A valine on a loop of the target, the YfiT family bacillithiol transferase from Alicyclobacillus, stood out in the site, enclosed by nonpolar side chains from a 64-residue helical minibinder. Every structure and outcome described here came from computational prediction, and no affinity was measured.

Target sequence: MDKLRYPIGKVYEIQDKVTPEQKERWIGDIAASPSKLRQAINGLSPEQLDTPYRPDGWTVRQVVHHLAEGQMVAYTRFKFALTENNPVVAIQQEDLWAGLPDYQDVPIEDALALFQLIQGRLVTLLQGLKPEDFQRAYVHPVSGTWTLENAVGLIAWHGRHHTAQITSLRERMGW

Starting binder sequence: MTLREKYEDLERKGIGNLKALKIILEFKERGADGDSLDIMTESYLRRVENKSKEVREFLEEVLQ

Modelled complex:
């Protein structure tokens, strides 16, 4: 396993059952993720932000934009799953999206603000759901059915994963 | 056999969810840096009922 790309280990694994305690920890991770991300990039120069976190990988700037953009996608998937019956969601071409002009032209501060607002909005939504709502699901055309309780785990992992790519780079570079 | 040749063999035999396997192959060939490739591949590997040996081997190679 490439430790530069996966500093906290392998991707989230769908679980047959998610305990209430796991879900509460994950909601807490989601709530904390904006401040963790801000801490991870605090004090980096523009040159440091444009440094790939690994050879041929995304720059720190691209990772931050991806987190914000990815959470907009994740948030809308929750809304579809809560209001439709097993809706099929679109495949995110994240590597192609990261090459578009807004990743370079939009200030990183705007991406951080977006990430904070969308994560906060998601936490508010999750806290208002009934226990049975977390058994609702969406269908990814490739990875299959995702219950919302598993989607919470994925979102929590995703924030920790990409933040760790940045902090791992800082440790290696002595930043 | 290359990963693409393995996919083409699966396609000829009609084995697996060919649309999903093609998407995974294309992400791998592009050198996708995001996490979607591994999530799609791991989830398919773990959850898909049709876990033929050939499909499993293909997906395991994608994860390398």

That valine was V142, and around it lay A20, I23 and I24 from binder helix 2 and M40 from helix 3. Further along helix 2, F27 and R30 faced the target stretch from I91 to L96. The binder loop between these helices, centred on D33, met target R5, Y53, R54 and W58. Helix 3 began near target E94 and W157, then ran past Y6 and V11 toward S143. Each mutant was compared with the parent sequence, meaning the best design at that point.

The mutant combining I23V, F27Y, D33K and R46P underperformed the starting binder by a wide margin in silico and was discarded. It could not be placed reliably on the target. In the parent sequence, I23 had touched target I91 and V142, F27 had lain against I91 and Q93, and R46 had hydrogen bonded to the I14 backbone. Binder D33 had formed a salt bridge with target R54, so lysine there would put like charges together, while proline at 46 could distort helix 3. Either might have contributed, but the mutations were not separated.

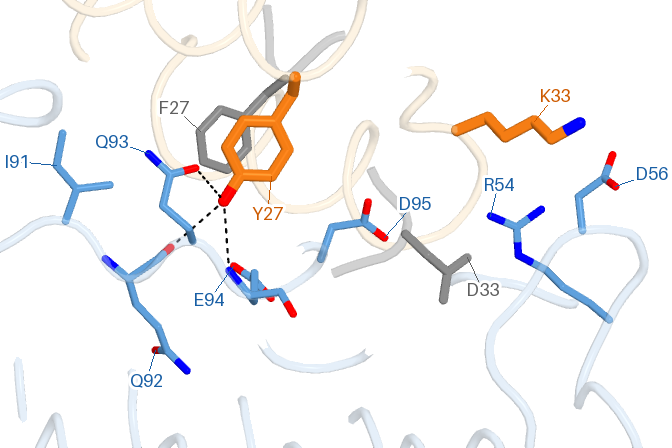
F27Y and D33K are shown near target R54, I91, Q93 and D95, with old side chains in gray, new ones in orange and target residues in blue. Each close-up shows one of several predicted models, with close polar atoms joined by dashes; the text goes by what most predictions agree on, which may be fewer bonds.

K53P was predicted to be beneficial, and this mutant became the parent sequence. Position 53 lay in binder helix 4, where neither lysine nor proline kept a consistent contact with the target. The only gain at the interface was a distant one, as binder D33 settled against target Y53. Proline restricts the backbone and may have adjusted the binder's own fold, but the contacts did not clearly explain the improvement.

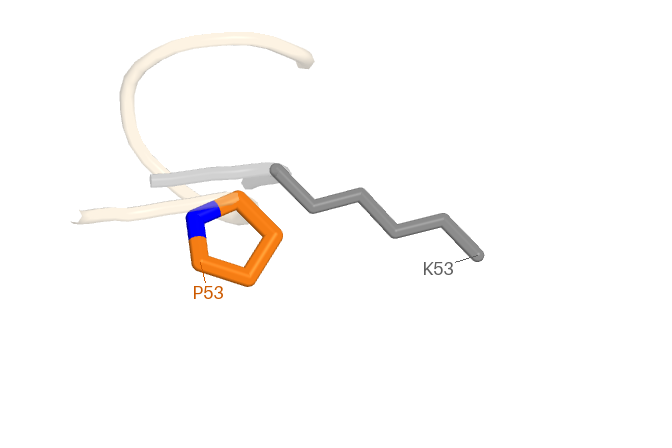
K53P is shown on the binder, with no target residue near enough to be drawn.

Together, A20M, D33L, S36K and D38Y were predicted to be strongly deleterious, and none was retained. No trustworthy arrangement of the complex emerged. Binder A20 had sat against target V142, where methionine would need more room. The other mutations replaced polar side chains with specific target partners: D33 had bonded to Y53, R54 and the W58 backbone, S36 to E94, and D38 to Y6. Disruption of this network was a plausible cause, though no single mutation could be blamed.

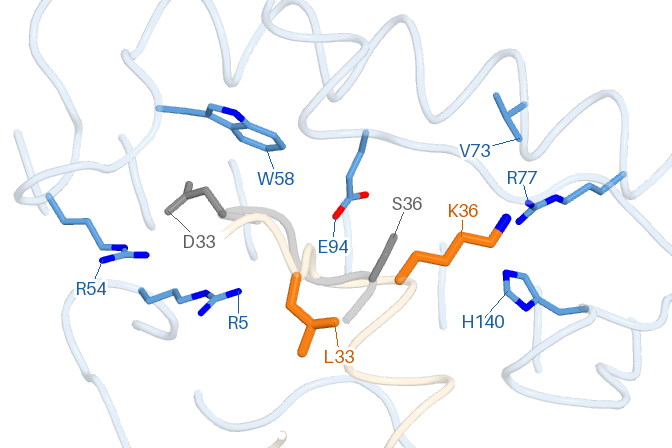
D33L and S36K are shown with the mutant laid onto the earlier design's pose, near target R5, R54, W58 and E94.

On its own, D38K underperformed severely in silico, leaving the parent sequence unchanged. The aspartate, in binder helix 3, had rested against target Y6 and hydrogen bonded to it, whereas the lysine mutant had no dependable placement. Target R5 was also nearby. Reversing the charge probably cost the hydrogen bond and brought a positive group toward that arginine, which suggested that this spot suited a short acidic side chain.

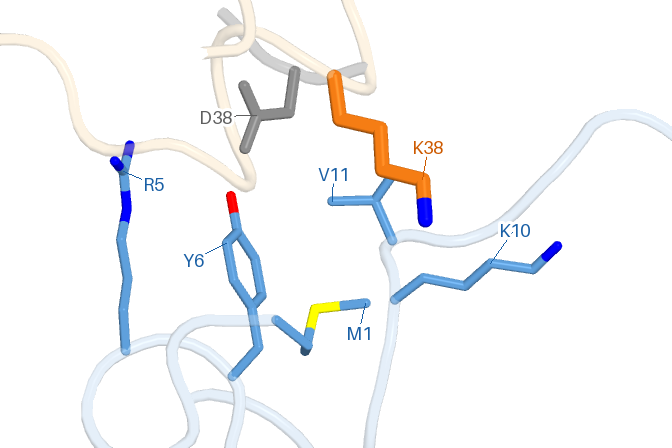
D38K is shown with the mutant superimposed on the earlier design's pose, beside target R5, Y6, K10 and V11.

For R30L, in binder helix 2, the prediction was strongly deleterious, and the mutation was dropped. The arginine had hydrogen bonded to target Q93, formed a salt bridge with D95 and leaned against L96. With leucine, the binder's position on the target became uncertain. Leucine could in principle meet L96, but it has neither a charge nor a side-chain hydrogen bond donor, so the polar end of the arginine appeared to matter.

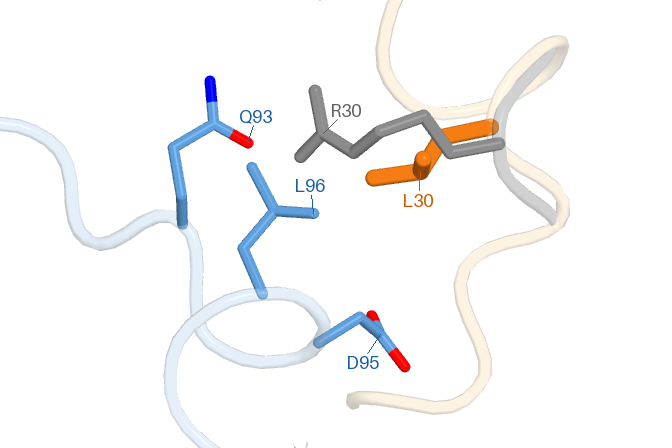
R30L is shown with target Q93, D95 and L96.

The F27D mutant greatly underperformed the parent sequence in silico and was set aside. The phenylalanine ring had extended from helix 2 to cover target I91 and Q93, and without it the complex could not be modelled with confidence. Aspartate offers little surface to an isoleucine and is costly to remove from water. Its charge may also have been unwelcome near target D95.

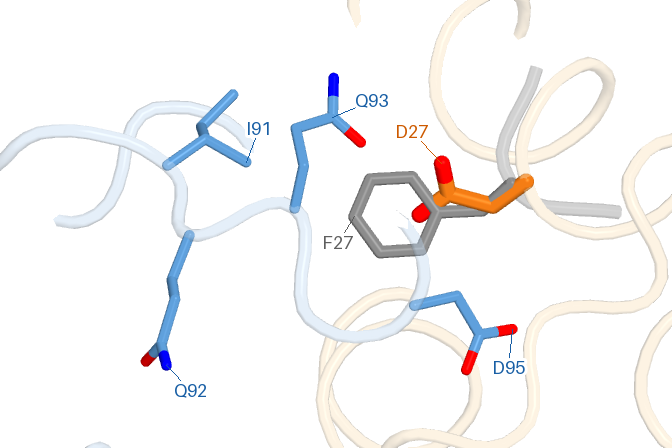
F27D is shown alongside target I91, Q92, Q93 and D95.

R46K was predicted to be neutral, so the parent sequence kept its arginine. At this point in binder helix 3, both side chains hydrogen bonded to the backbone of target I14. Lysine, like arginine, is long, flexible and positively charged, and it apparently served about as well as a donor.

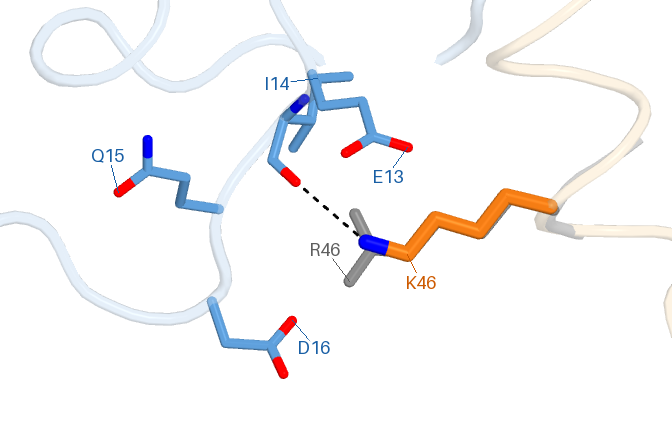
R46K is shown next to target E13, I14, Q15 and D16.

The mutation R30H underperformed in silico and was not carried forward. Histidine preserved the hydrogen bond to target Q93 and the contact with L96, but lost the salt bridge to D95. Neighbouring contacts shifted too: the backbones of binder D33 and G34 bonded to target D95, and binder D38 paired with target R5, while the D33 backbone let go of R5. Binder A32 and S36 also lost their packing against target D95 and E94, respectively. Read alongside R30L, this suggested that a shorter, mostly uncharged polar side chain could replace only part of what arginine provided.

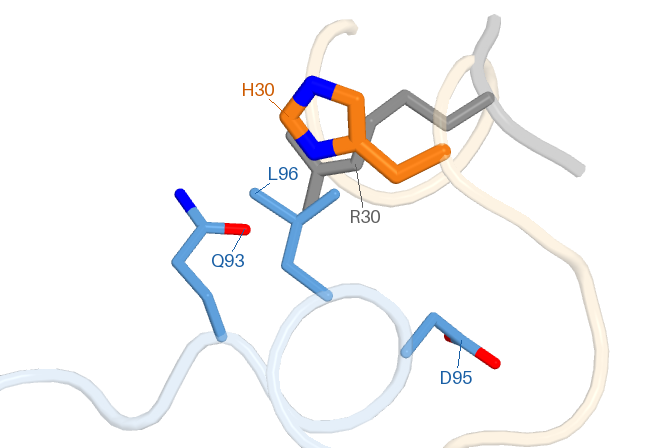
R30H is shown facing target Q93, D95 and L96.

D35P outperformed the parent sequence by a large margin in silico and was adopted alongside K53P. At the start of binder helix 3, the aspartate had touched target W157, hydrogen bonded to H158 and H162, and made a backbone hydrogen bond to E94. It had also held its negative charge close to that of E94. Proline gave up those bonds while staying against W157. Elsewhere, binder D38 gained a salt bridge with target R5, and binder R46 lost its bond to the I14 backbone. Relief of charge repulsion probably outweighed the lost hydrogen bonds, and proline is also well suited to the first turn of a helix and to an aromatic neighbour.

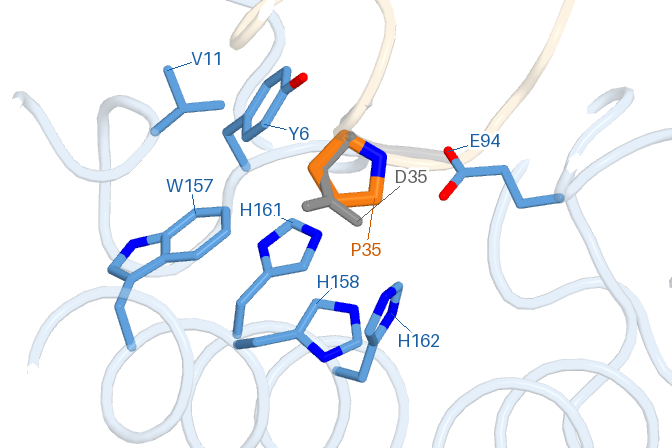
D35P is shown among target E94, W157, H158, H161 and H162.

A strongly deleterious effect was predicted for R47H, which was rejected. From the far end of helix 3, arginine had hydrogen bonded to the backbone of target V142 and S143. Histidine made no lasting contact with the target, and the salt bridge between binder D38 and target R5 disappeared as well. The shorter, stiffer side chain seemed unable to reach this target loop.

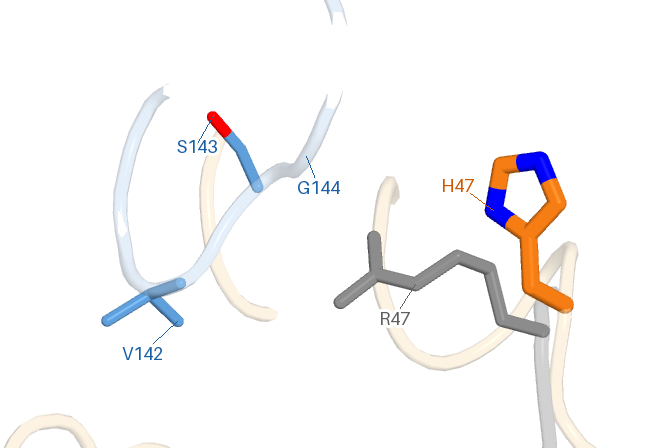
R47H is shown near target V142, S143 and G144.

The M40L mutant underperformed in silico, and methionine stayed. Like methionine, leucine at this helix 3 position contacted target H140 and V142, and it additionally reached S143. Meanwhile, binder F27 exchanged its contact with target I91 for one with D95. The branched leucine may have shifted how the helices sat, moving that ring away from a good nonpolar partner. A new contact at the mutated position was thus no guarantee of a better design.

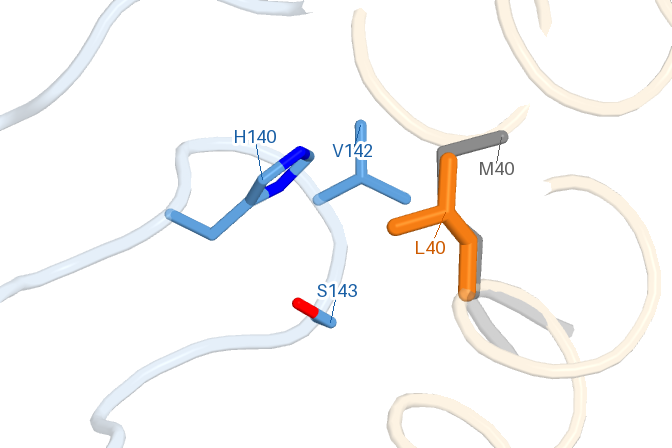
M40L is shown with target H140, V142 and S143.

I24F, in helix 2, was predicted to be highly deleterious and was not kept. Phenylalanine still touched target V142, as isoleucine had, but binder A20 lost its own contact with that valine. A likely reading was that the pocket around V142 was already well filled, and that the larger ring held the neighbouring turn of the helix away.

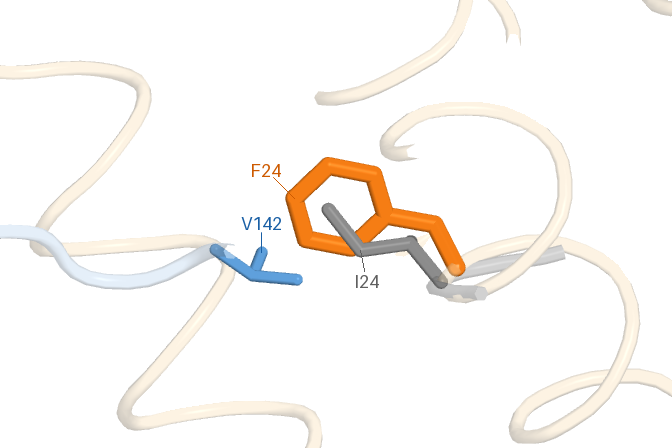
I24F is shown beside target V142.

With I39Y, the binder underperformed heavily in silico, so the parent sequence stood. The isoleucine in helix 3 had nestled against target V11 and W146. Tyrosine kept V11 but met L154 and W157 in place of W146, and the salt bridges from binder D38 to target R5 and from binder R46 to target E13 were lost. Accommodating the long, polar-tipped ring may have displaced helix 3 enough to disturb contacts along its length.

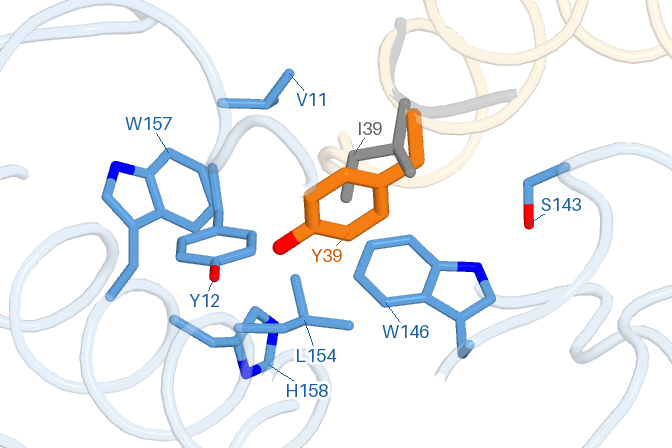
I39Y is shown among target V11, W146, L154 and W157.

The combination of L18K, I23T, R47M and E49K was predicted to be beneficial, and all four mutations entered the parent sequence. Binder positions 18, in helix 2, and 49, in a loop, had no persistent target contact before or after. T23 maintained the contacts of isoleucine with target I91 and V142. M47 lay along target S143 and G144, replacing the arginine's hydrogen bonds with packing. Binder K19 gained a contact with target P141, while D33 no longer rested against target W58 and R46 lost its salt bridge to E13. Set against R47H, the result suggested that reach and flexibility at 47 mattered more than charge, although the gain could not be assigned to any one mutation.

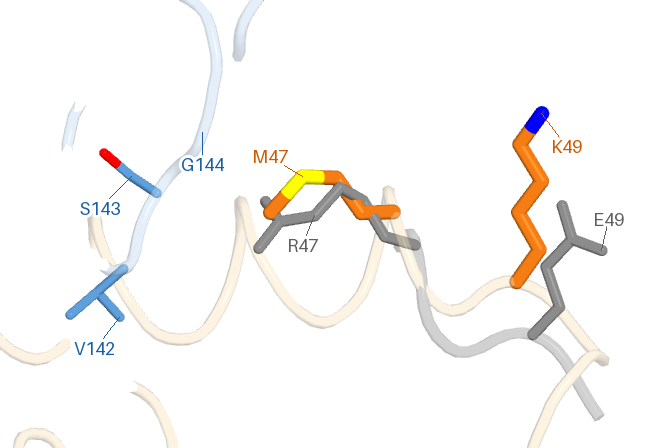
R47M and E49K are shown with target V142, S143 and G144.

A mutant carrying N17I, D33P, E42L and R46N underperformed in silico and was discarded. In the binder loop, P33 made a backbone hydrogen bond to target R54 and touched W58, but lacked the aspartate's salt bridge to R54 and its bonds to R5, Y53 and the W58 backbone. E42L removed a negative charge near target E13, yet the leucine only grazed V11. N46 lost the salt bridge that arginine had by then formed with target D16, and I17 lost the asparagine's faint contact with P141. Binder D38 also parted from target R5. These polar losses may together have outweighed any relief of repulsion, but their individual shares were unresolved.

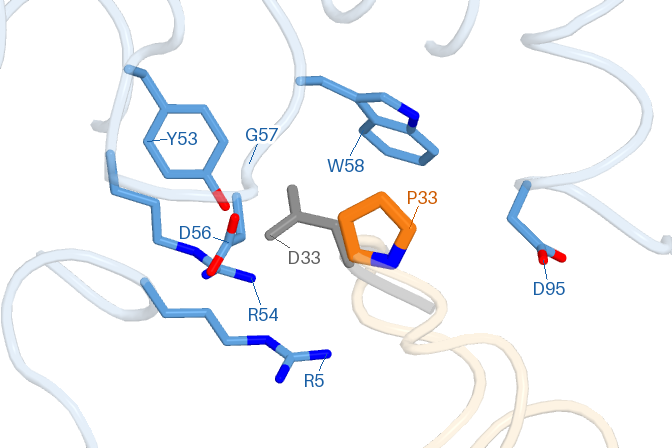
D33P is shown amid target R5, Y53, R54, G57 and W58.

K19D, T23V, A32Y and M40I were jointly predicted to be strongly deleterious, and none was adopted. The mutant yielded no reliable model of the complex. In the parent sequence, binder K19 had touched target P141, T23 had met I91 and V142, and M40 had met H140 and V142, so much of the surface holding that target loop changed at once. Binder A32 had sat against target D95 with its backbone bonded to R5, and tyrosine might have crowded that spot. Which mutation did the damage remained unknown.

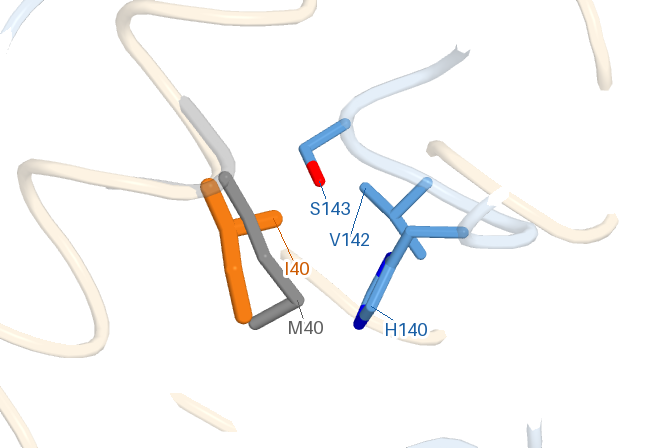
M40I is shown with the mutant overlaid on the earlier design's pose, near target H140, V142 and S143.

The best design overall carried L18K, I23T, D35P, R47M, E49K and K53P. It far outperformed the starting binder in silico, and its interface was predicted with confidence.

Final binder sequence: MTLREKYEDLERKGIGNKKALKTILEFKERGADGPSLDIMTESYLRMVKNKSPEVREFLEEVLQ

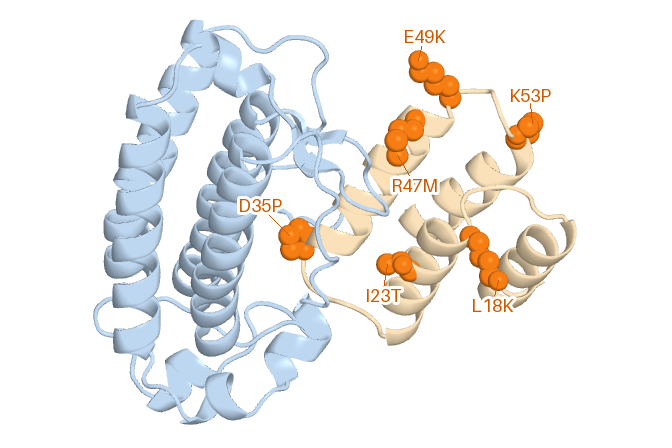
The whole final complex is shown with the target in pale blue, the binder in pale orange and the side chains that differ from the start as orange spheres.

The predictions favored a binder that enclosed target V142 closely, using A20, T23, I24 and a flexible M40. They also favored a nonpolar ring at binder position 27 over target I91, and a compact aliphatic side chain at 39 against V11 and W146. At 35, proline against target W157 and H162 was much preferred to an acid beside E94. Position 47 appeared to need a long side chain, arginine or methionine, that could reach the loop around target S143. Away from the interface, proline at 53 helped for reasons that stayed unclear.

Among the polar positions, the predictions favored binder R30 opposite target Q93 and D95, D38 beside R5 and Y6, and either arginine or lysine at 46. Binder D33 facing target R54, and S36 facing E94, also looked worth preserving, although they were only changed in combination with other mutations. The changes to avoid were bulky rings at 24 or 39, an acid at 27, leucine or histidine at 30, a positive charge at 38, branching at 40 and histidine at 47.